User: The target is the bacterial CXXX repeat peptide modification system protein.

Target sequence: MHSEKVGMVTQEEKNRVMSLHERILGLEELLVSYGRQANIQEEKDELYERLVTDIGATKLKLQNWWDDMYCKYHWKSLEGCNWHIDFQTNEIFLDKNTP

Starting nanobody, numbered sequentially: QVQLVESGGGLVQAGDSLRLSCAASGRLSIYSSIGWFRQALGKEREFVAVIRLSDDKTYYTDSVKGRFTISRDNAKNTVYLQMNSLKPEDTAVYYCARRDLQINLPLPTRSSYDYWGQGTQVTVSS

Here is the predicted structure of the unmutated complex.
């Protein structure tokens, strides 16, 4: 995979997306831990359903952040290529997904 | 699975208005976005507008901003593109498309969209 720097975001914008990433990691860790401790769980378990719902909602906020930043900064894009952010430098990279 | 059917295209004069409809069969998730693309003869399909179903936020390509409005009705299964002050350069086949949850993929790219309608022709004569 080869990455090209295509832009930057502000510290506040980076802090927002970093908190969303941290939230997803925490929720997914809880979901795994919950599954290991639960006996036979019904799909109607309220805590499990809340974790799954919260993960989905947080992923939506991540998509919205990327869309909002793209519409603000107009970084270079290529069909089928993703971006990533460096949380230390606030830099945005375009990743080329080659075989 | 979701199917998208466009309607409302036709032949109009420059300066006229048209409203396109995109009817979805099946449930549209709040995680989806519904967009409009257009393809003029001999050109590639280009982004026109999109509405995010989670918050009704809209985005437009520059050439249509202020003239076109994307919206949805109370039923939430139909998305509209109101096209005002039409110009001959708006002549194209207009496609409705659904964008699933796609983290890190650019909003105006065709590869962000996984379901497409059949298209409806809009022709604007001078």
């Amino acid at each position: 995979m080869h990455s090209e720097k295509v832009g930057m975001v502000t510290q506040e914008e980076k802090n927002r997306v970093m908190s969303l990433h941290e939230r997803i990691l925490g929720l997914e860790e809880l979901l795994v831990s919950y599954g290991r401790q639960a006996n036979i769980q019904e799909e109607k378990d309220e805590l499990y359903e809340r974790l799954v719902t919260d993960i989905g909602a947080t992923k939506l906020k991540l998509q919205n952040w990327w869309d909002d930043m793209y519409c603000k900064y107009h970084w270079k894009s290529l069909e089928g290529c993703n971006w990533h952010i460096d949380f230390q430098t606030n830099e945005i990279f375009l990743d080329k997904n080659t075989p | 699975q979701v199917q998208l059917v466009e309607s409302g295209g036709g032949l109009v004069q420059a300066g006229d208005s048209l409203r396109l409809s995109c009817a979805a069969s099946g449930r549209l998730s709040i995680y989806s976005s519904i967009g409009w693309f257009r393809q003029a003869l001999g050109k590639e399909r280009e982004f026109v507008a999109v509405i995010r179903l989670s918050d009704d936020k809209t985005y437009y390509t520059d050439s249509v901003k202020g003239r076109f409005t994307i919206s949805r009705d109370n039923a939430k299964n139909t998305v509209y593109l109101q096209m005002n002050s039409l110009k001959p350069e708006d002549t194209a086949v207009y496609y409705c498309a659904r964008r699933d949850l796609q983290i890190n993929l650019p909003l105006p790219t065709r590869s962000s969209y996984d379901y497409w309608g059949q298209g409806t022709q809009v022709t604007v004569s001078s």

Model: All structures and outcomes here are computed, not measured.

User: What does p.Tyr59Ala + p.Arg110Lys + p.Ser111Leu do to the nanobody?

Model: It ranks lower than the start, with no reliable pose. Alanine cannot keep Tyr59's hydrogen bond to target Asp68, and leucine lacks the hydroxyl Ser111 offers target Glu79. Either loss may matter.

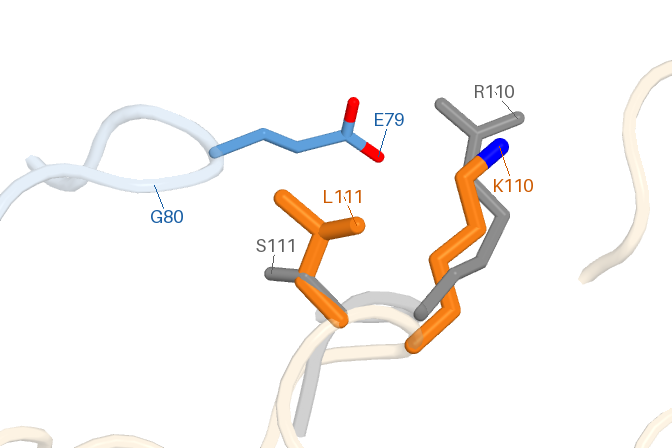
Replacements p.Ser111Leu + p.Arg110Lys near target Glu79 and Gly80, with old side chains gray, new ones orange and target residues blue. In every panel, a dashed line is a polar contact in that particular model; the description keeps to bonds found in a majority of the models.

User: And p.Arg99Tyr + p.Ile103Trp?

Model: This variant scores far below the start and cannot be placed confidently. Tyrosine forfeits Arg99's salt bridge to target Asp67, while tryptophan may crowd target Lys59 and Leu62, where Ile103 rests.

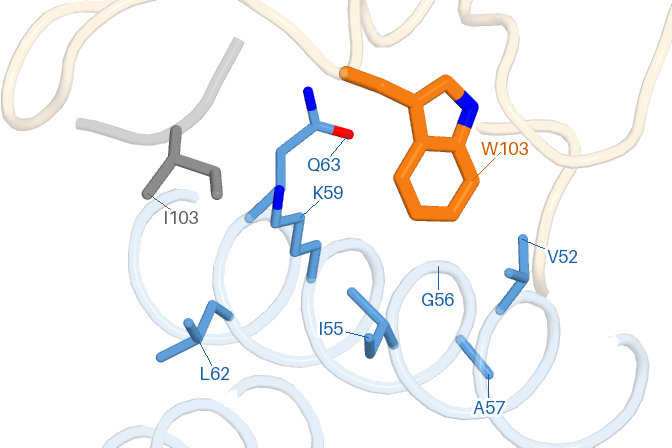
Replacement p.Ile103Trp, overlaid on the earlier pose, near target Lys59 and Leu62.

User: What about p.Arg99His + p.Pro108Val?

Model: It is predicted to be harmful, and its pose is uncertain. Mostly neutral histidine probably cannot replace arginine opposite target Asp67, and valine removes the proline ring lying against target Tyr70.

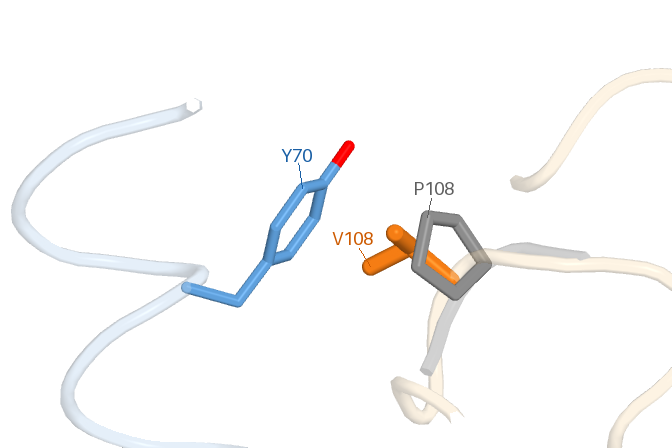
Replacement p.Pro108Val beside target Tyr70.

User: How does p.Asp100Asn + p.Asn104Met + p.Ser111Tyr fare?

Model: It ranks far lower, without a dependable pose. In CDR3, Asn104 hydrogen-bonds to target Trp66 and the Trp83 backbone, and methionine lacks its polar amide. Tyrosine may also be too large beside target Glu79.

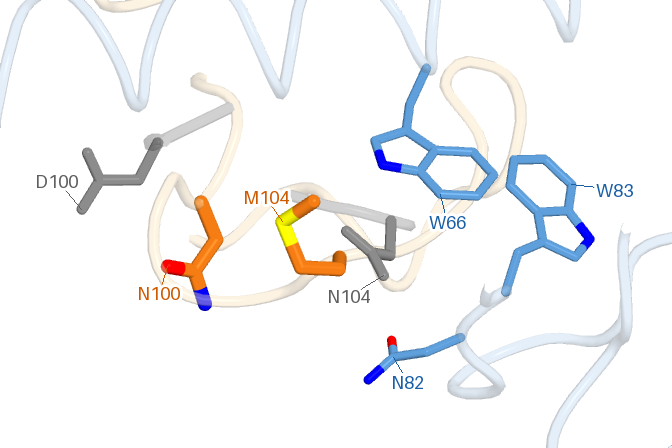
Replacements p.Asn104Met + p.Asp100Asn, overlaid on the earlier pose, with target Trp66 and Trp83.

User: And p.Tyr31Lys + p.Gln102Ser + p.Leu105Arg?

Model: It ranks about level, so the start remains the running best. Arg105 gains a hydrogen bond to target Asn82, but CDR1 loses Tyr31's packing against target Gly56 and Leu60, and binder Arg52 loses its bond to target Asn64. These changes may cancel.

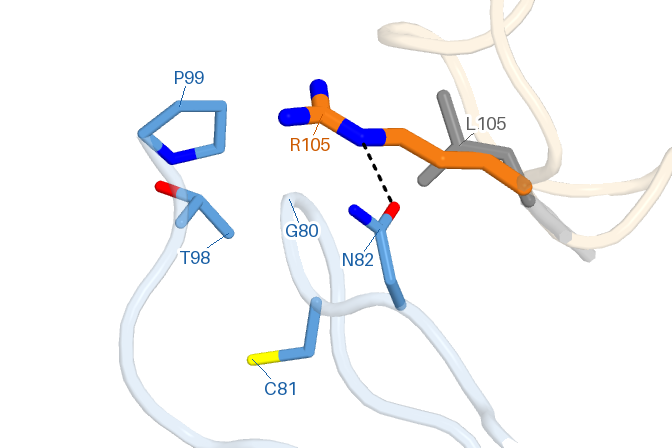
Replacement p.Leu105Arg near target Gly80 and Asn82.

User: What happens with p.Asp55Asn + p.Gln102Ser + p.Pro108Asp?

Model: It scores above the start and becomes the running best. Asp108 keeps the packing against target Tyr70 and adds a hydrogen bond to it, a plausible source of the gain since Asn55 and Ser102 only graze the target. Binder Arg52 also switches its salt bridge from target Asp68 to Asp67, and no replacement is tested alone.

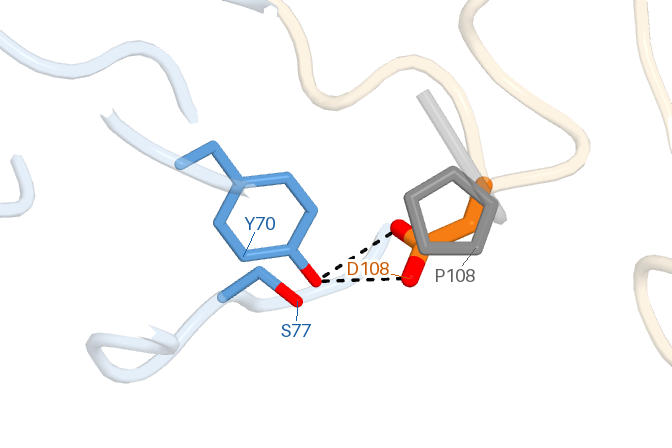
Replacement p.Pro108Asp near target Tyr70 and Ser77.

User: From there, what about p.Lys57Arg + p.Arg99His + p.Pro106Trp?

Model: It ranks far lower, with no trustworthy placement. Arg99 is lost again, and tryptophan may not fit where Pro106 nestles among target Tyr70, Ser77 and Trp83.

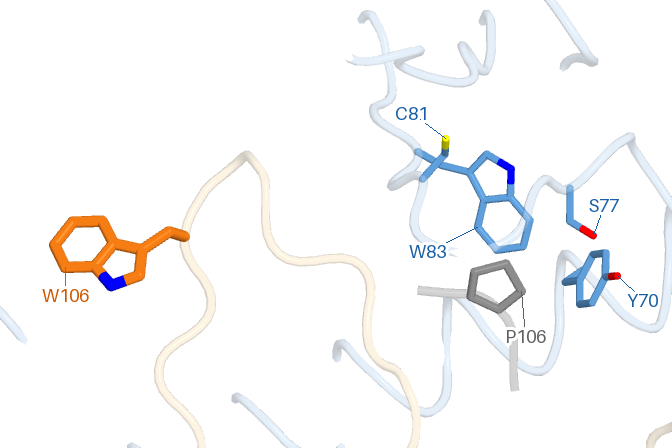
Replacement p.Pro106Trp, overlaid on the earlier pose, near target Tyr70, Ser77 and Trp83.

User: And p.Ile103Leu + p.Asp108Asn + p.Thr109Gly?

Model: This scores below the running best. Leu103 and Asn108 preserve their predecessors' contacts, but Gly109 hardly reaches target Glu79. Binder Arg110 loses its salt bridge to that glutamate, and Ser111 its bond to target Gly80, suggesting a looser hold on this target loop.

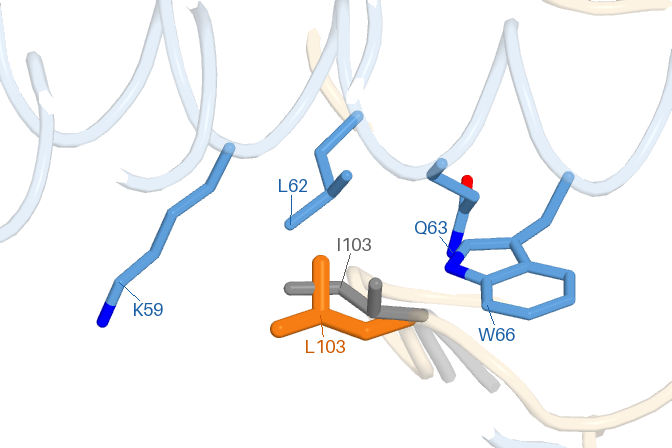
Replacement p.Ile103Leu near target Lys59, Leu62 and Gln63.

User: How about p.Ser33His + p.Pro106Val + p.Leu107Arg?

Model: The combination is predicted to be very harmful, and no clear pose emerges. It may disrupt Pro106's fit against target Trp83 and Leu107's against target Asp67. Ser33 has no steady contact to lose.

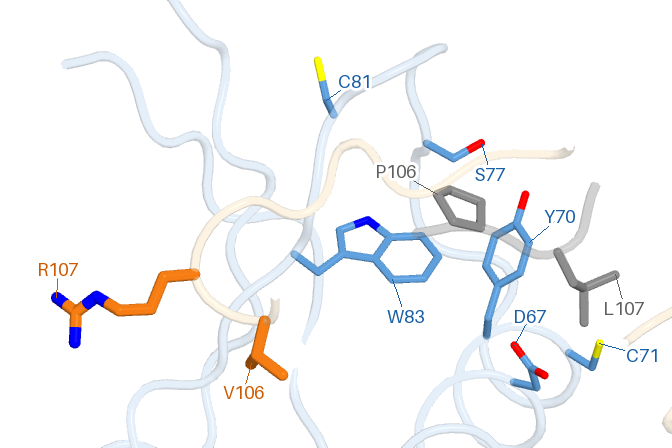
Replacements p.Pro106Val + p.Leu107Arg, overlaid on the earlier pose, near target Asp67, Tyr70 and Trp83.

User: What does p.Ile103Val + p.Ser111Asp do?

Model: It ranks lower. The shorter valine still touches target Leu62 but loses target Lys59. Asp111 puts a negative charge beside target Glu79, where serine's hydroxyl forms a hydrogen bond, so repulsion may contribute.

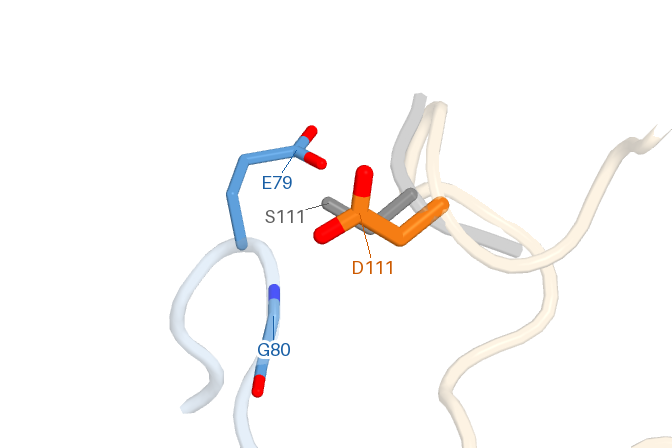
Replacement p.Ser111Asp beside target Glu79 and Gly80.

User: And p.Arg52Tyr + p.Pro106Met + p.Leu107Lys?

Model: It scores far below the running best, with its pose unresolved. Tyrosine cannot reproduce Arg52's salt bridge to target Asp67, and exchanging rigid Pro106 and nonpolar Leu107 for flexible side chains may unsettle CDR3.

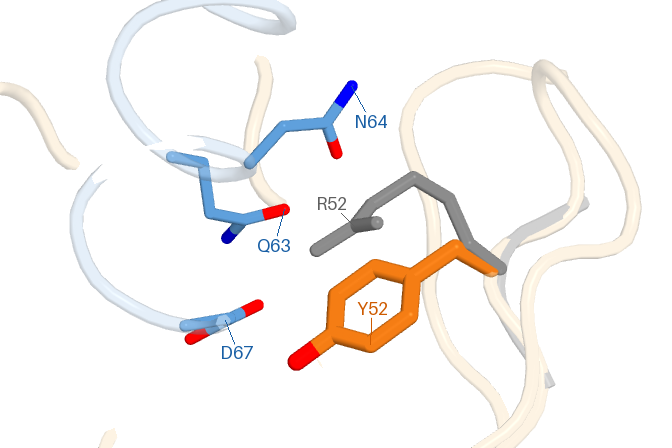
Replacement p.Arg52Tyr, overlaid on the earlier pose, near target Gln63, Asn64 and Asp67.

User: What about p.Tyr59Phe + p.Ile103Thr + p.Ser111Asn?

Model: These replacements are predicted to be harmful together. Lacking a hydroxyl, Phe59 loses the hydrogen bond to target Asp68. Thr103 trades packing against target Lys59 for a backbone bond to target Trp66. Of serine's hydrogen bonds, Asn111 retains only the backbone one to target Glu79.

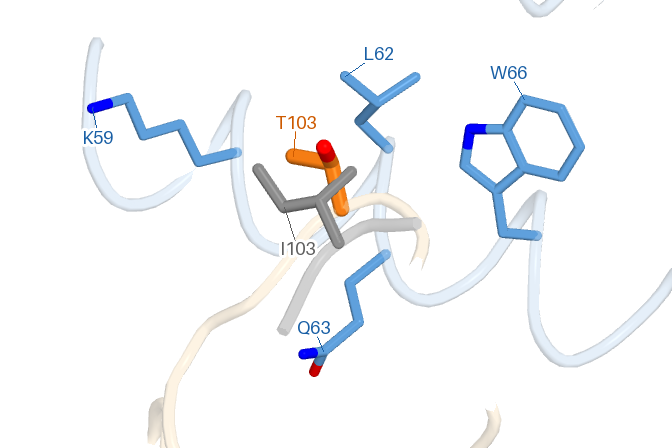
Replacement p.Ile103Thr near target Lys59, Leu62 and Trp66.

User: How does p.Ser54Ala + p.Thr109Gly fare?

Model: It ranks higher, and both replacements carry forward. The contacts do not explain why: binder position 54 still just brushes target Leu60, Gly109 gives up packing against target Glu79, and Ser111 loses its bond to target Gly80. The earlier setback involving Gly109 may therefore reflect its companion replacements.

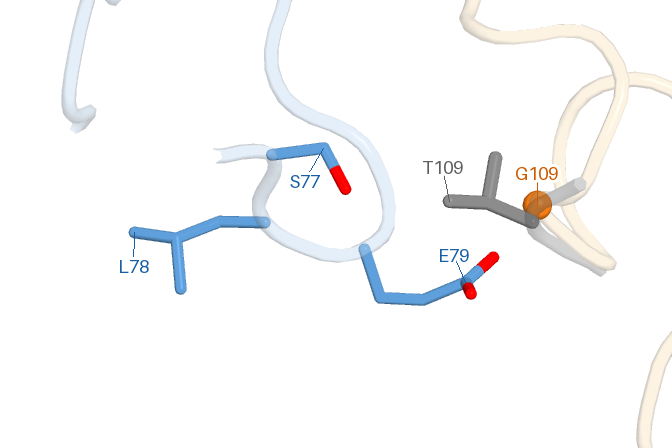
Replacement p.Thr109Gly near target Ser77 and Glu79.

User: And p.Tyr31Gly + p.Asp100Tyr + p.Leu105Asn?

Model: This variant ranks far lower and has no convincing pose. Glycine removes the ring touching target Gly56, asparagine may weaken Leu105's packing along target Gly80 to Asn82, and Tyr100 adds bulk near target Gln63.

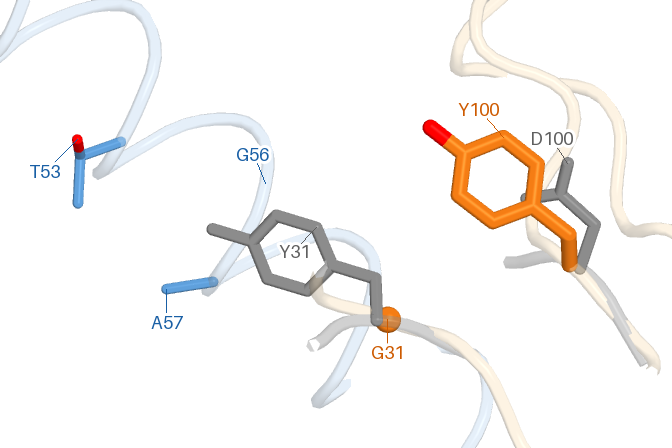
Replacements p.Tyr31Gly + p.Asp100Tyr, overlaid on the earlier pose, with target Thr53, Gly56 and Ala57.

User: What happens with p.Arg52Ile + p.Lys57Arg + p.Leu105Arg?

Model: The set is predicted to be helpful and becomes the running best. In CDR2, Arg57 maintains lysine's salt bridge to target Asp68, while Ile52 gives up arginine's bonds to target Gln63, Asn64 and Asp67, which thus seem dispensable. Arg105 adds a hydrogen bond to target Asn82, and Ser111 regains its bond to target Gly80. Arg105 may help, though it also appears in the variant that ranks level.

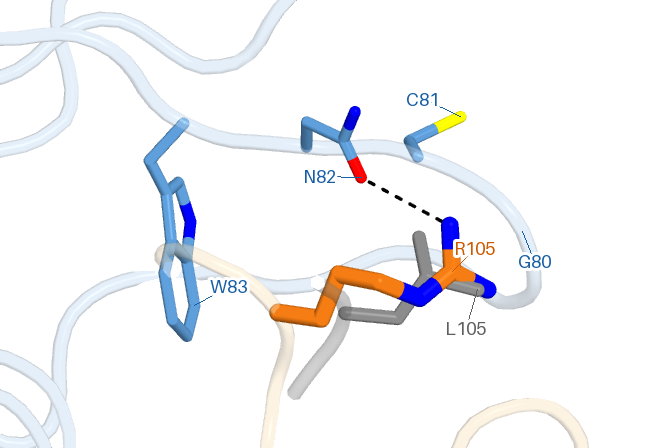
Replacement p.Leu105Arg beside target Gly80, Cys81 and Asn82.

User: What about p.Tyr59His + p.Arg99Gln + p.Pro106Leu?

Model: It scores far below the running best, and its placement is doubtful. Neutral glutamine cannot form Arg99's salt bridge to target Asp67. Tyr59's bond to target Asp68 and Pro106's fit among the target's aromatic rings may suffer too.

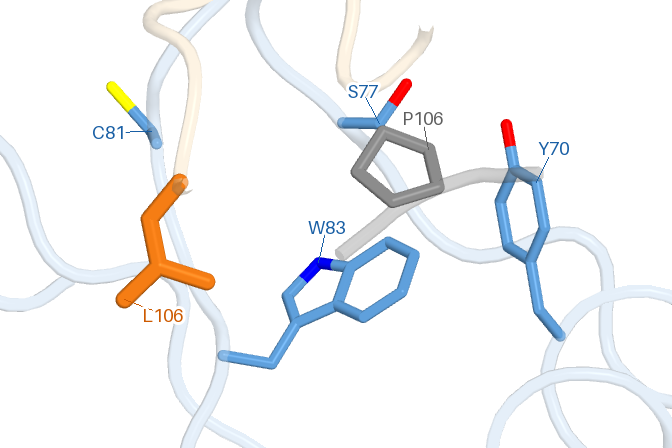
Replacement p.Pro106Leu, overlaid on the earlier pose, near target Tyr70 and Trp83.

User: And p.Ser33Gln + p.Arg57Asn + p.Tyr59Gln?

Model: This is predicted to be very harmful, leaving no reliable pose. Arg57's charge and Tyr59's hydroxyl both engage target Asp68, so removing them together probably weakens CDR2's hold on that helix.

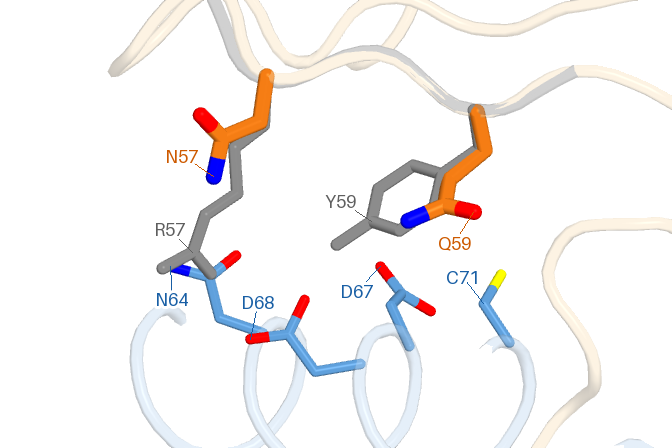
Replacements p.Tyr59Gln + p.Arg57Asn, overlaid on the earlier pose, near target Asp67, Asp68 and Cys71.

User: How does p.Arg99Lys + p.Ser102Gly do?

Model: It ranks far lower and cannot be positioned with confidence. Lysine keeps the charge but may lack arginine's reach and geometry toward target Asp67. Glycine could also loosen the backbone through which Ser102 bonds to target Gln63.

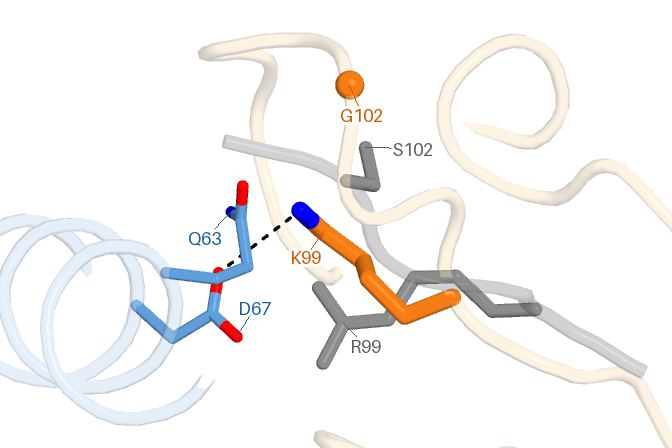
Replacements p.Arg99Lys + p.Ser102Gly near target Gln63 and Asp67.

User: Which design is best overall?

Model: It carries p.Arg52Ile + p.Ser54Ala + p.Asp55Asn + p.Lys57Arg + p.Gln102Ser + p.Leu105Arg + p.Pro108Asp + p.Thr109Gly. It ranks far higher than the start, with moderate confidence in its predicted interface.

Final sequence: QVQLVESGGGLVQAGDSLRLSCAASGRLSIYSSIGWFRQALGKEREFVAVIILANDRTYYTDSVKGRFTISRDNAKNTVYLQMNSLKPEDTAVYYCARRDLSINRPLDGRSSYDYWGQGTQVTVSS

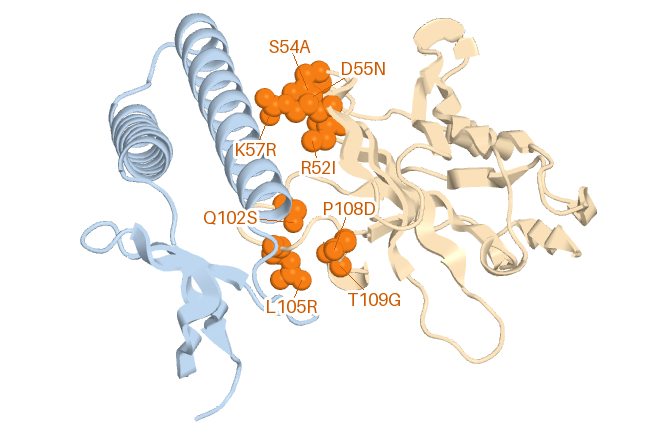
The final complex, with the target pale blue, the binder pale orange and side chains differing from the start as orange spheres.

User: What does this target want from a binder?

Model: The predictions favor positive charges and hydrogen-bond donors facing the target's acidic helix patch: binder Arg99 for Asp67, and Tyr59 plus arginine or lysine at 57 for Asp68. They favor nonpolar packing from binder Tyr31, Leu101 and Ile103 along target Gly56 to Gln63, with compact Pro106 against target Tyr70 and Trp83 and Leu107 alongside. Polar binder residues complete the interface: Asn104, Arg105, Asp108 and Ser111 bond to target Trp83, Asn82, Tyr70 and Glu79, respectively.

The predictions argue against replacing binder Tyr59, Arg99, Ile103 or Pro106, and against bulk or negative charge at 111. Every variant combines replacements, so these individual preferences remain inferences.